The binder covered a surface of its target, an Actinomycetota protein of the polyketide cyclase / dehydrase and lipid transport family, where a helix lies alongside β-strands and loops. Exposed aromatic and aliphatic side chains sat there among charged ones.

Target sequence: MPTVDLVDETYVVVERTRIAAVVADPQRWRAWWPGLDLAIFMDRGLDGIRWSVTGDLVGSCELWLEAHGDGVLVHYYLRADPTAPGSRSTARTLPDSSRGRREVDRLRRRQAMAWKRVIWALKDEMEGDRPPGESR

Starting binder sequence: DDKKKLFLLSAALARKYLALLRSIVEANPGIDIEELVEGHKEKFFNDLKEALRENGAGGISDETVQKFTDDTMEFIEFLLEEEANQ

Backbone model:
Amino acid sequence: MPTVDLVDETYVVVERTRIAAVVADPQRWRAWWPGLDLAIFMDRGLDGIRWSVTGDLVGSCELWLEAHGDGVLVHYYLRADPTAPGSRSTARTLPDSSRGRREVDRLRRRQAMAWKRVIWALKDEMEGDRPPGESR
Amino acid sequence: DDKKKLFLLSAALARKYLALLRSIVEANPGIDIEELVEGHKEKFFNDLKEALRENGAGGISDETVQKFTDDTMEFIEFLLEEEANQ
Repeated sequence: MPTVDLVDETYVVVERTRIAAVVADPQRWRAWWPGLDLAIFMDRGLDGIRWSVTGDLVGSCELWLEAHGDGVLVHYYLRADPTAPGSRSTARTLPDSSRGRREVDRLRRRQAMAWKRVIWALKDEMEGDRPPGESR
Repeated sequence: DDKKKLFLLSAALARKYLALLRSIVEANPGIDIEELVEGHKEKFFNDLKEALRENGAGGISDETVQKFTDDTMEFIEFLLEEEANQ
């Protein structure tokens, strides 16, 4: 079971072709996931991308772009372990102790909040001057 | 579509609460942010329920509304804490 096992759903009022192009841009990945190297594992085009992940974490990452009404429901999955010191690809298991559990909780929260910051910003960028909560 | 309404209404309410709570933190340096956010969770929940009802999505369960409330308020707390530490 991976140390980080995150799922997020965010609705973005945008054409799927436009957000798919943004998701496919490797310069975006460097900004969104600092400290991680992402290699495309499966390119689903307009439906999104699944990556293998190395670096500060080792595992997999996915964005699935579900067309939904006049927008896109963006599904985020991150399933990864922290890497051992001196490695970008060797998973380490955090100790089953109160200190280890606190470290796990901090890692999970940091990754969840980092993604929420990314996707909130992307939503604002894609929707432009659109008033919050307004439907097309 | 109830799901679309939930996401849209939750996002709009989140922006409103972030603006409100940010202004309180700015006016009260040193305030306990965790306590402030916790104190607004019930009102957020009730506001989201009412917004959903007013928009024809009143059938969404209390469990789902609570989940969105908790997730949203946790993120707001994170943003306010980060801003206070800059």

From helix 1 of the starting binder, K4, F7 and L8 gathered around target Y11 on the strands, while A14 and R15 met W120 on the target helix. Binder helix 3 lay against that same helix through E74, F75, F78 and E82. All structures and changes in binding described here were computed, and none was measured. Each variant was made from, and compared with, the best design up to that point, called the parent sequence.

## Variant 1: A12G and F75V

The swaps A12G and F75V were computed to be strongly unfavorable and were dropped. Binder A12 in helix 1 had no lasting target contact, whereas F75 in helix 3 nestled among target M113, K116, R117 and W120. The variant could not be placed reliably on the target. Valine probably underfilled that site, and glycine may have loosened helix 1, but their effects were not separated.

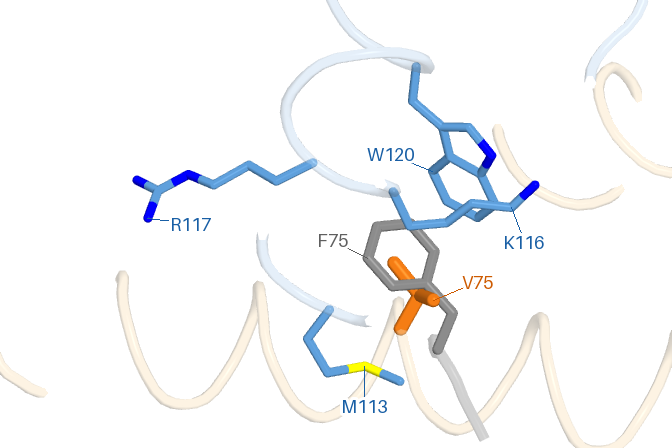
F75V beside target M113, K116, R117 and W120, with the old side chain gray, the new one orange and target residues blue. Throughout, dashed lines are the polar contacts of just the one model drawn; only those that persist from model to model count as bonds in the text.

## Variant 2: K4R

With K4R, predicted affinity increased. The lysine in helix 1 had rested against target Y11 and formed a salt bridge with target D70. Arginine kept both interactions and added a hydrogen bond to Y11, plausibly because its broad guanidinium group can serve several partners at once. Farther away, binder L18 and L79 came into contact with target W120. This variant became the parent sequence.

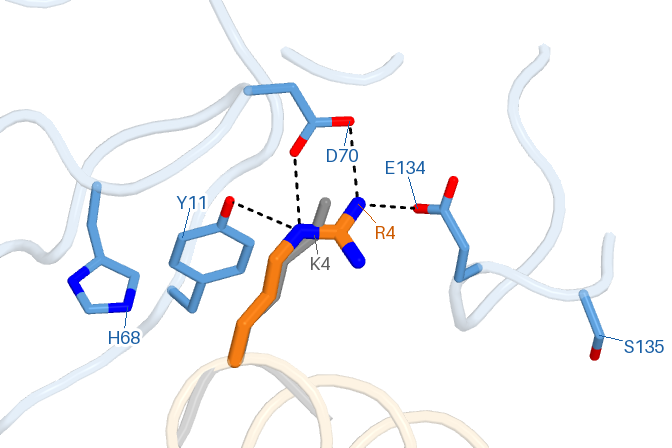
K4R with target Y11, H68 and D70.

## Variant 3: K49R

K49R left predicted affinity essentially unchanged and was not kept. Neither side chain at this helix 2 position engaged the target, and the charge was conserved. Contacts from binder K3 to target H68, and from binder L18 and L79 to target W120, disappeared without evident cost.

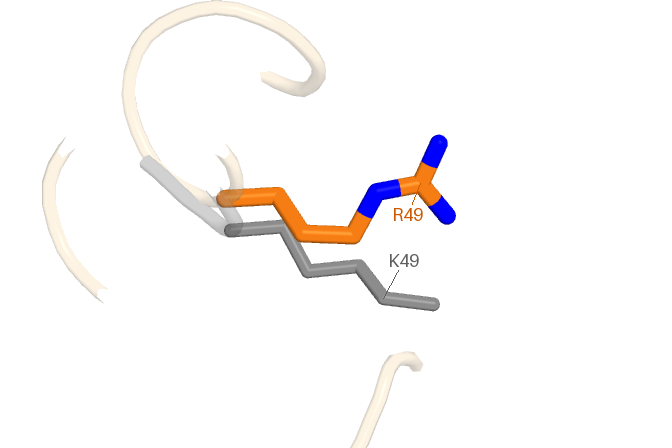
K49R, with no target residue near enough to be drawn.

## Variant 4: L8W and F78E

A variant carrying L8W and F78E came out far behind in the prediction and was set aside. Binder L8 in helix 1 had touched target Y11, and F78 in helix 3 had covered target M113 and R117. No dependable binding arrangement emerged after the swaps. Tryptophan may have been too bulky, glutamate may have been a poor partner for the nonpolar methionine, or both.

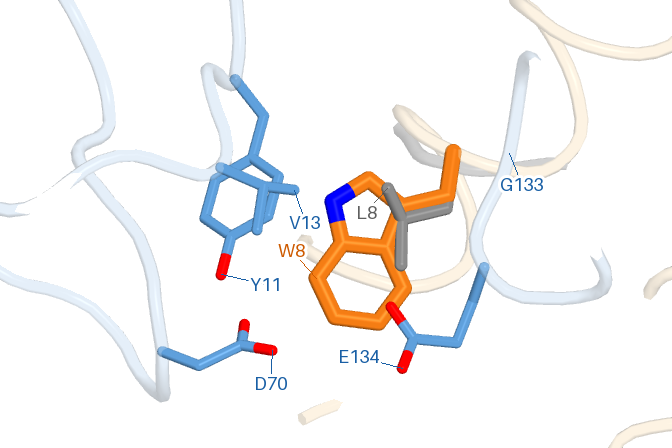
L8W laid onto the parent's pose, near target Y11, V13 and G133.

## Variant 5: R4K and F78V

Together, R4K and F78V made the binder much less likely to bind, by the model, and the parent sequence stood. The swaps removed the arginine bonded to target Y11 and D70 and the ring lying on target M113 and R117, and the binder's placement became uncertain. Because R4K merely restored the starting lysine, suspicion fell mainly on valine, which was probably too short to replace the ring.

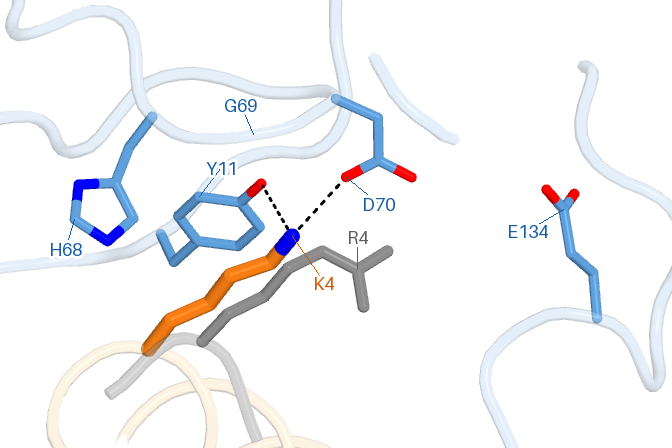
R4K with target Y11, H68 and D70.

## Variant 6: S10A, L20E, E26Q and F78Y

The combination of S10A, L20E, E26Q and F78Y was predicted to stabilize the complex, and all four swaps entered the parent sequence. Binder positions 10, 20 and 26 in helix 1 made no persistent target contact before or after. At position 78, tyrosine stayed on target M113 but gave up the contact with target R117. The contacts did not explain the gain, which could have come from the more polar ring or from effects within the binder, such as alanine's preference for helices.

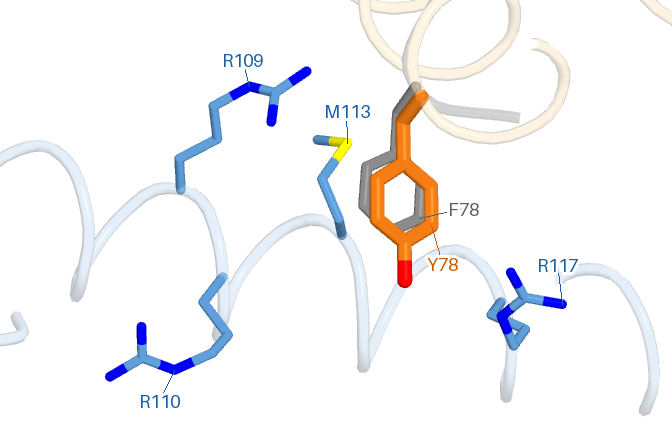
F78Y with target R109, M113 and R117.

## Variant 7: L8F and L9S

Predicted affinity decreased sharply with L8F and L9S, so neither was retained. At binder position 8, phenylalanine met target V13 and S135 in place of Y11. Binder R4 also lost its hydrogen bond to target Y11, and binder L18 left target W120. The larger ring may have unsettled helix 1. Position 9 stayed clear of the target, although serine there could have weakened the binder's fold.

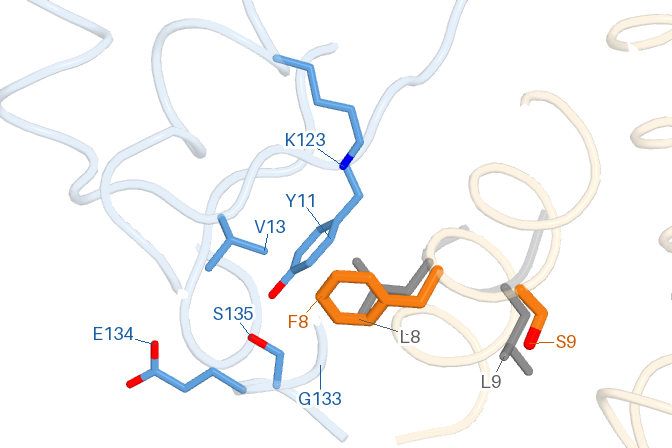
L8F and L9S with target Y11, V13 and S135.

## Variant 8: D1L, L8V, A11T and L79F

D1L, L8V, A11T and L79F were jointly computed to be highly unfavorable and were discarded. Leucine at the binder's N-terminus lost the aspartate's hydrogen bond to target H68, while V8 still reached target Y11. Binder A11 had only grazed target K123, whereas threonine pressed against both K123 and W120. Binder F79 spread beyond leucine's partner, target W120, onto M113, K116 and R117.

Helix 3 contacts were redistributed. Binder Y78 gained target R109 and binder E82 gained target M113, but binder E74 and F75 lost M113, and F75 also lost target R117. The new ring may have competed with F75 for the same surface, though no single swap could be blamed.

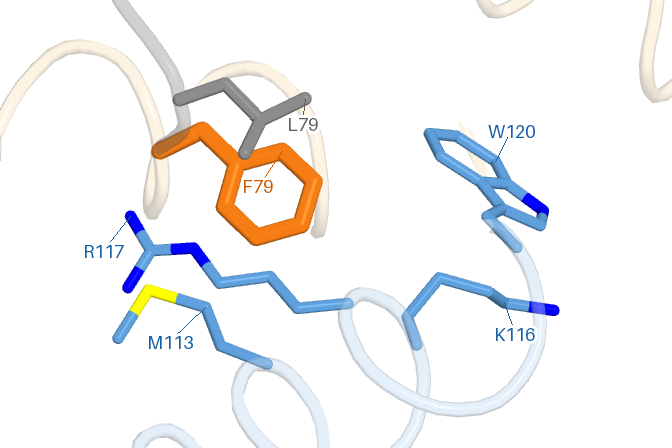
L79F with target M113, K116, R117 and W120.

## Variant 9: I60V and T72N

The variant with I60V and T72N came out ahead in the prediction and became the parent sequence. Neither binder position 60, in a loop, nor position 72, in helix 3, held a steady contact with the target before or after. Binder D1 stopped packing against target H68 but kept its hydrogen bond. These contacts offered no explanation, and an indirect effect on the binder's shape remained possible.

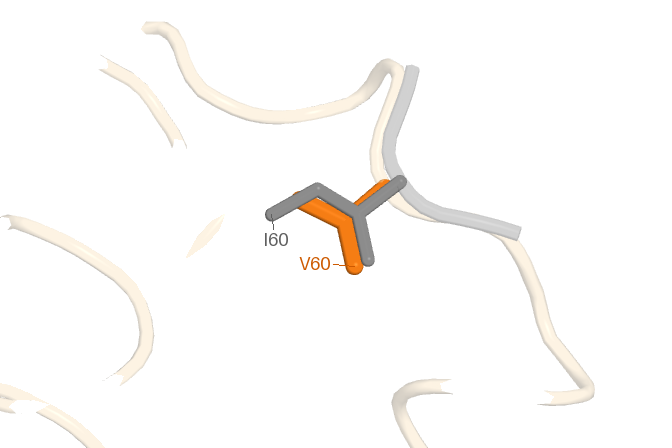
I60V, with no target residue within drawing range.

## Variant 10: R15Q

R15Q was predicted to destabilize the complex severely, and arginine was kept. From helix 1, R15 had lain along target W120 and K123, donated a hydrogen bond to the W120 backbone and paired with target D124. Glutamine preserved only the packing against W120, and binder L18 lost its contact with that residue. The position appeared to need both arginine's reach and its positive charge.

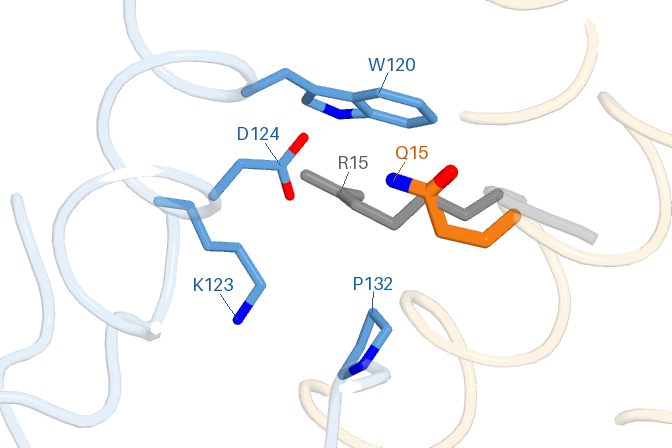
R15Q with target W120, K123 and D124.

## Variant 11: L18M and F75H

With L18M and F75H, the design was far less likely to bind, by the model, and was not carried forward. Binder L18 and F75 had both contacted target W120, with F75 also lying against target K116 and R117. The variant had no trustworthy position on the target. Histidine's smaller, more polar ring may have suited this patch poorly, although the flexible methionine could have contributed.

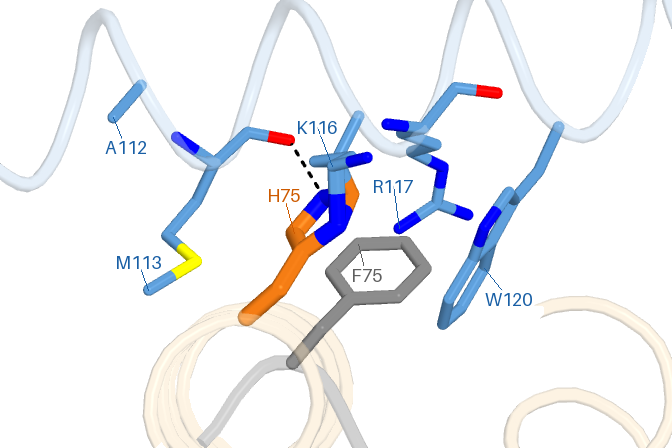
F75H with target K116, R117 and W120.

## Variant 12: D1F and F75A

Pairing D1F with F75A caused a large decrease in predicted affinity, leaving the parent sequence in place. The swaps removed the aspartate bonded to target H68 and the ring seated against target K116, R117 and W120, and no reliable complex was obtained. Alanine probably left that seat empty. Valine, histidine and alanine at position 75 all coincided with uncertain placement, which implicated F75 even though each came with another swap.

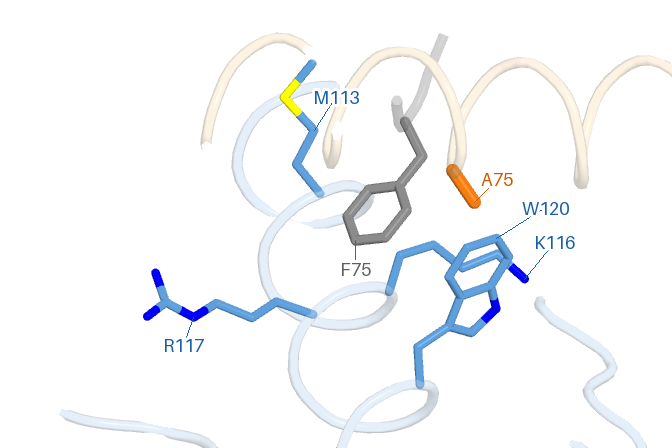
F75A with target M113, K116, R117 and W120.

## Variant 13: Y78L and E82H

The helix 3 swaps Y78L and E82H came out far behind in the prediction and were rejected. Leucine kept tyrosine's contact with target M113 and added target R109. Where glutamate had only brushed target R117, histidine hydrogen-bonded to it and touched M113.

The binder shifted, however. Its D1 settled against target H68, its K3 paired with target E66, and its E74 left target M113. Binder F75 gained target A112 but lost R117 and W120, and the new contacts apparently could not offset that displacement.

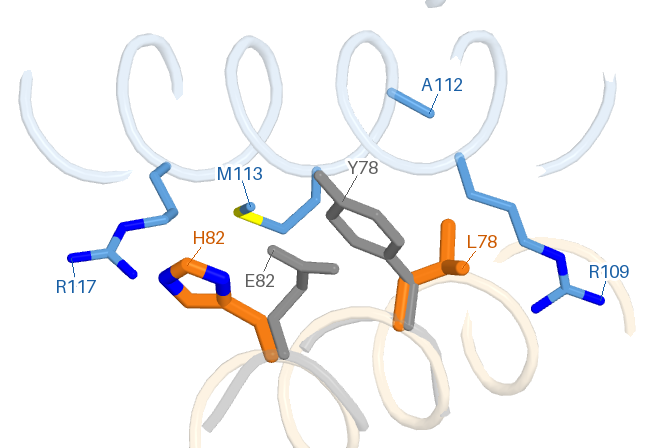
Y78L and E82H with target R109, A112, M113 and R117, the old binder laid onto the new pose.

## Variant 14: R4Y

R4Y was computed to be unfavorable and was not adopted. Tyrosine lay against target Y11 and H68, but arginine's hydrogen bond to Y11 and salt bridge with target D70 were gone. Taken with the earlier lysine, this suggested that the site rewarded positive charge combined with hydrogen bonding more than packing alone.

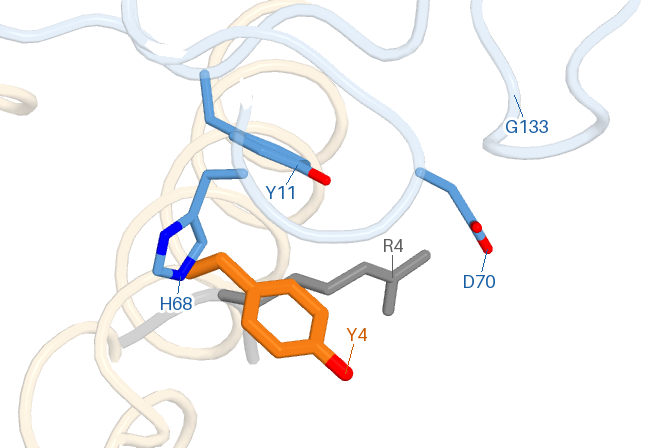
R4Y with target Y11, H68 and D70.

## Variant 15: L8F

On its own, L8F decreased predicted affinity steeply, so leucine stayed. Binder L8 had contacted target Y11 and G133, whereas phenylalanine retained only G133. A new salt bridge between binder K3 and target E9 did not compensate. The rigid ring probably fitted poorly beside Y11, and this swap alone might have accounted for the result of variant 7.

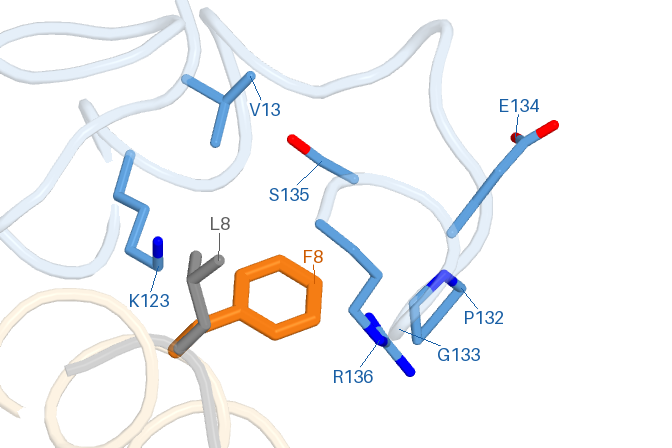
L8F with target V13, P132, G133 and S135.

## Variant 16: Y78L

Y78L alone was predicted to destabilize the complex greatly and was dropped. Leucine contacted target R109 instead of M113. Binder D1, L8 and L79 gained packing against target H68, V13 and M113, respectively, but binder E74 lost M113 and binder F75 lost target R117. The same losses had appeared in variant 13, suggesting that an aromatic ring at position 78 helped keep helix 3 aligned.

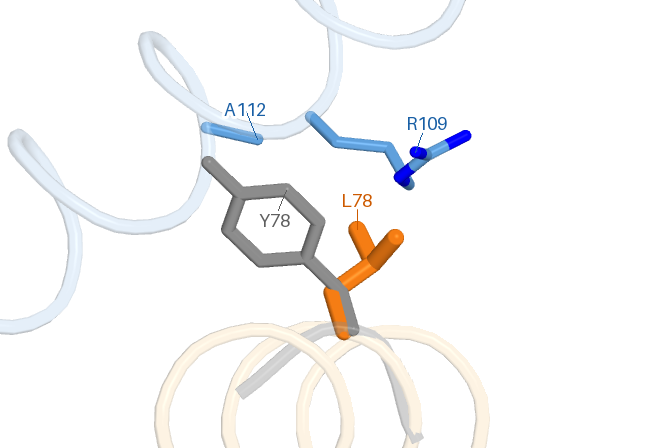
Y78L with target R109 and A112, the old binder laid onto the new pose.

## The resulting design

Variant 9 was the best design overall, carrying K4R, S10A, L20E, E26Q, I60V, T72N and F78Y. It came out far ahead of the starting binder in the prediction, with a confidently modelled interface.

Final binder sequence: DDKRKLFLLAAALARKYLAELRSIVQANPGIDIEELVEGHKEKFFNDLKEALRENGAGGVSDETVQKFTDDNMEFIEYLLEEEANQ

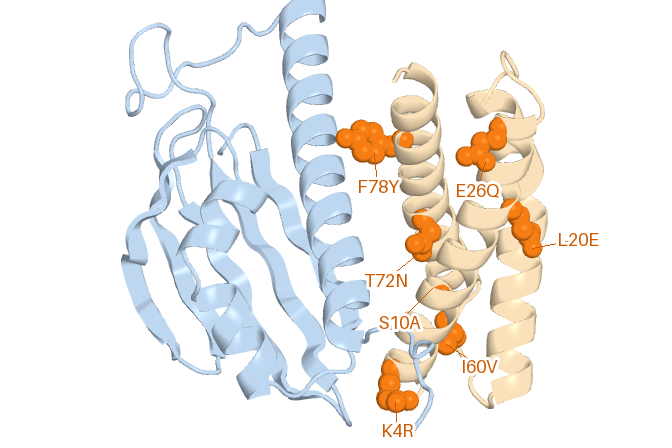
The whole final complex, with the target pale blue, the binder pale orange and side chains that differ from the start as orange spheres.

## What the predictions favored

The predictions favored a binder that held both target Y11 and the helical patch around target M113 and W120. In binder helix 1, single swaps supported arginine at position 4 to engage target Y11 and D70, leucine at position 8 to fit beside Y11, and arginine at position 15 to span target W120, K123 and D124. In binder helix 3, the preference was for an aromatic ring at position 78 over target M113 and, on the evidence of combined swaps, phenylalanine at position 75 against target K116, R117 and W120. Binder F7, A14 and E74 also formed part of the interface but were never varied.

The changes to avoid, by the model, were neutral residues in place of the two arginines, a bulky aromatic at position 8, and smaller side chains at positions 75 and 78. New contacts elsewhere did not rescue predicted affinity when binder L8 lost target Y11 or binder F75 slipped from its place on the target helix.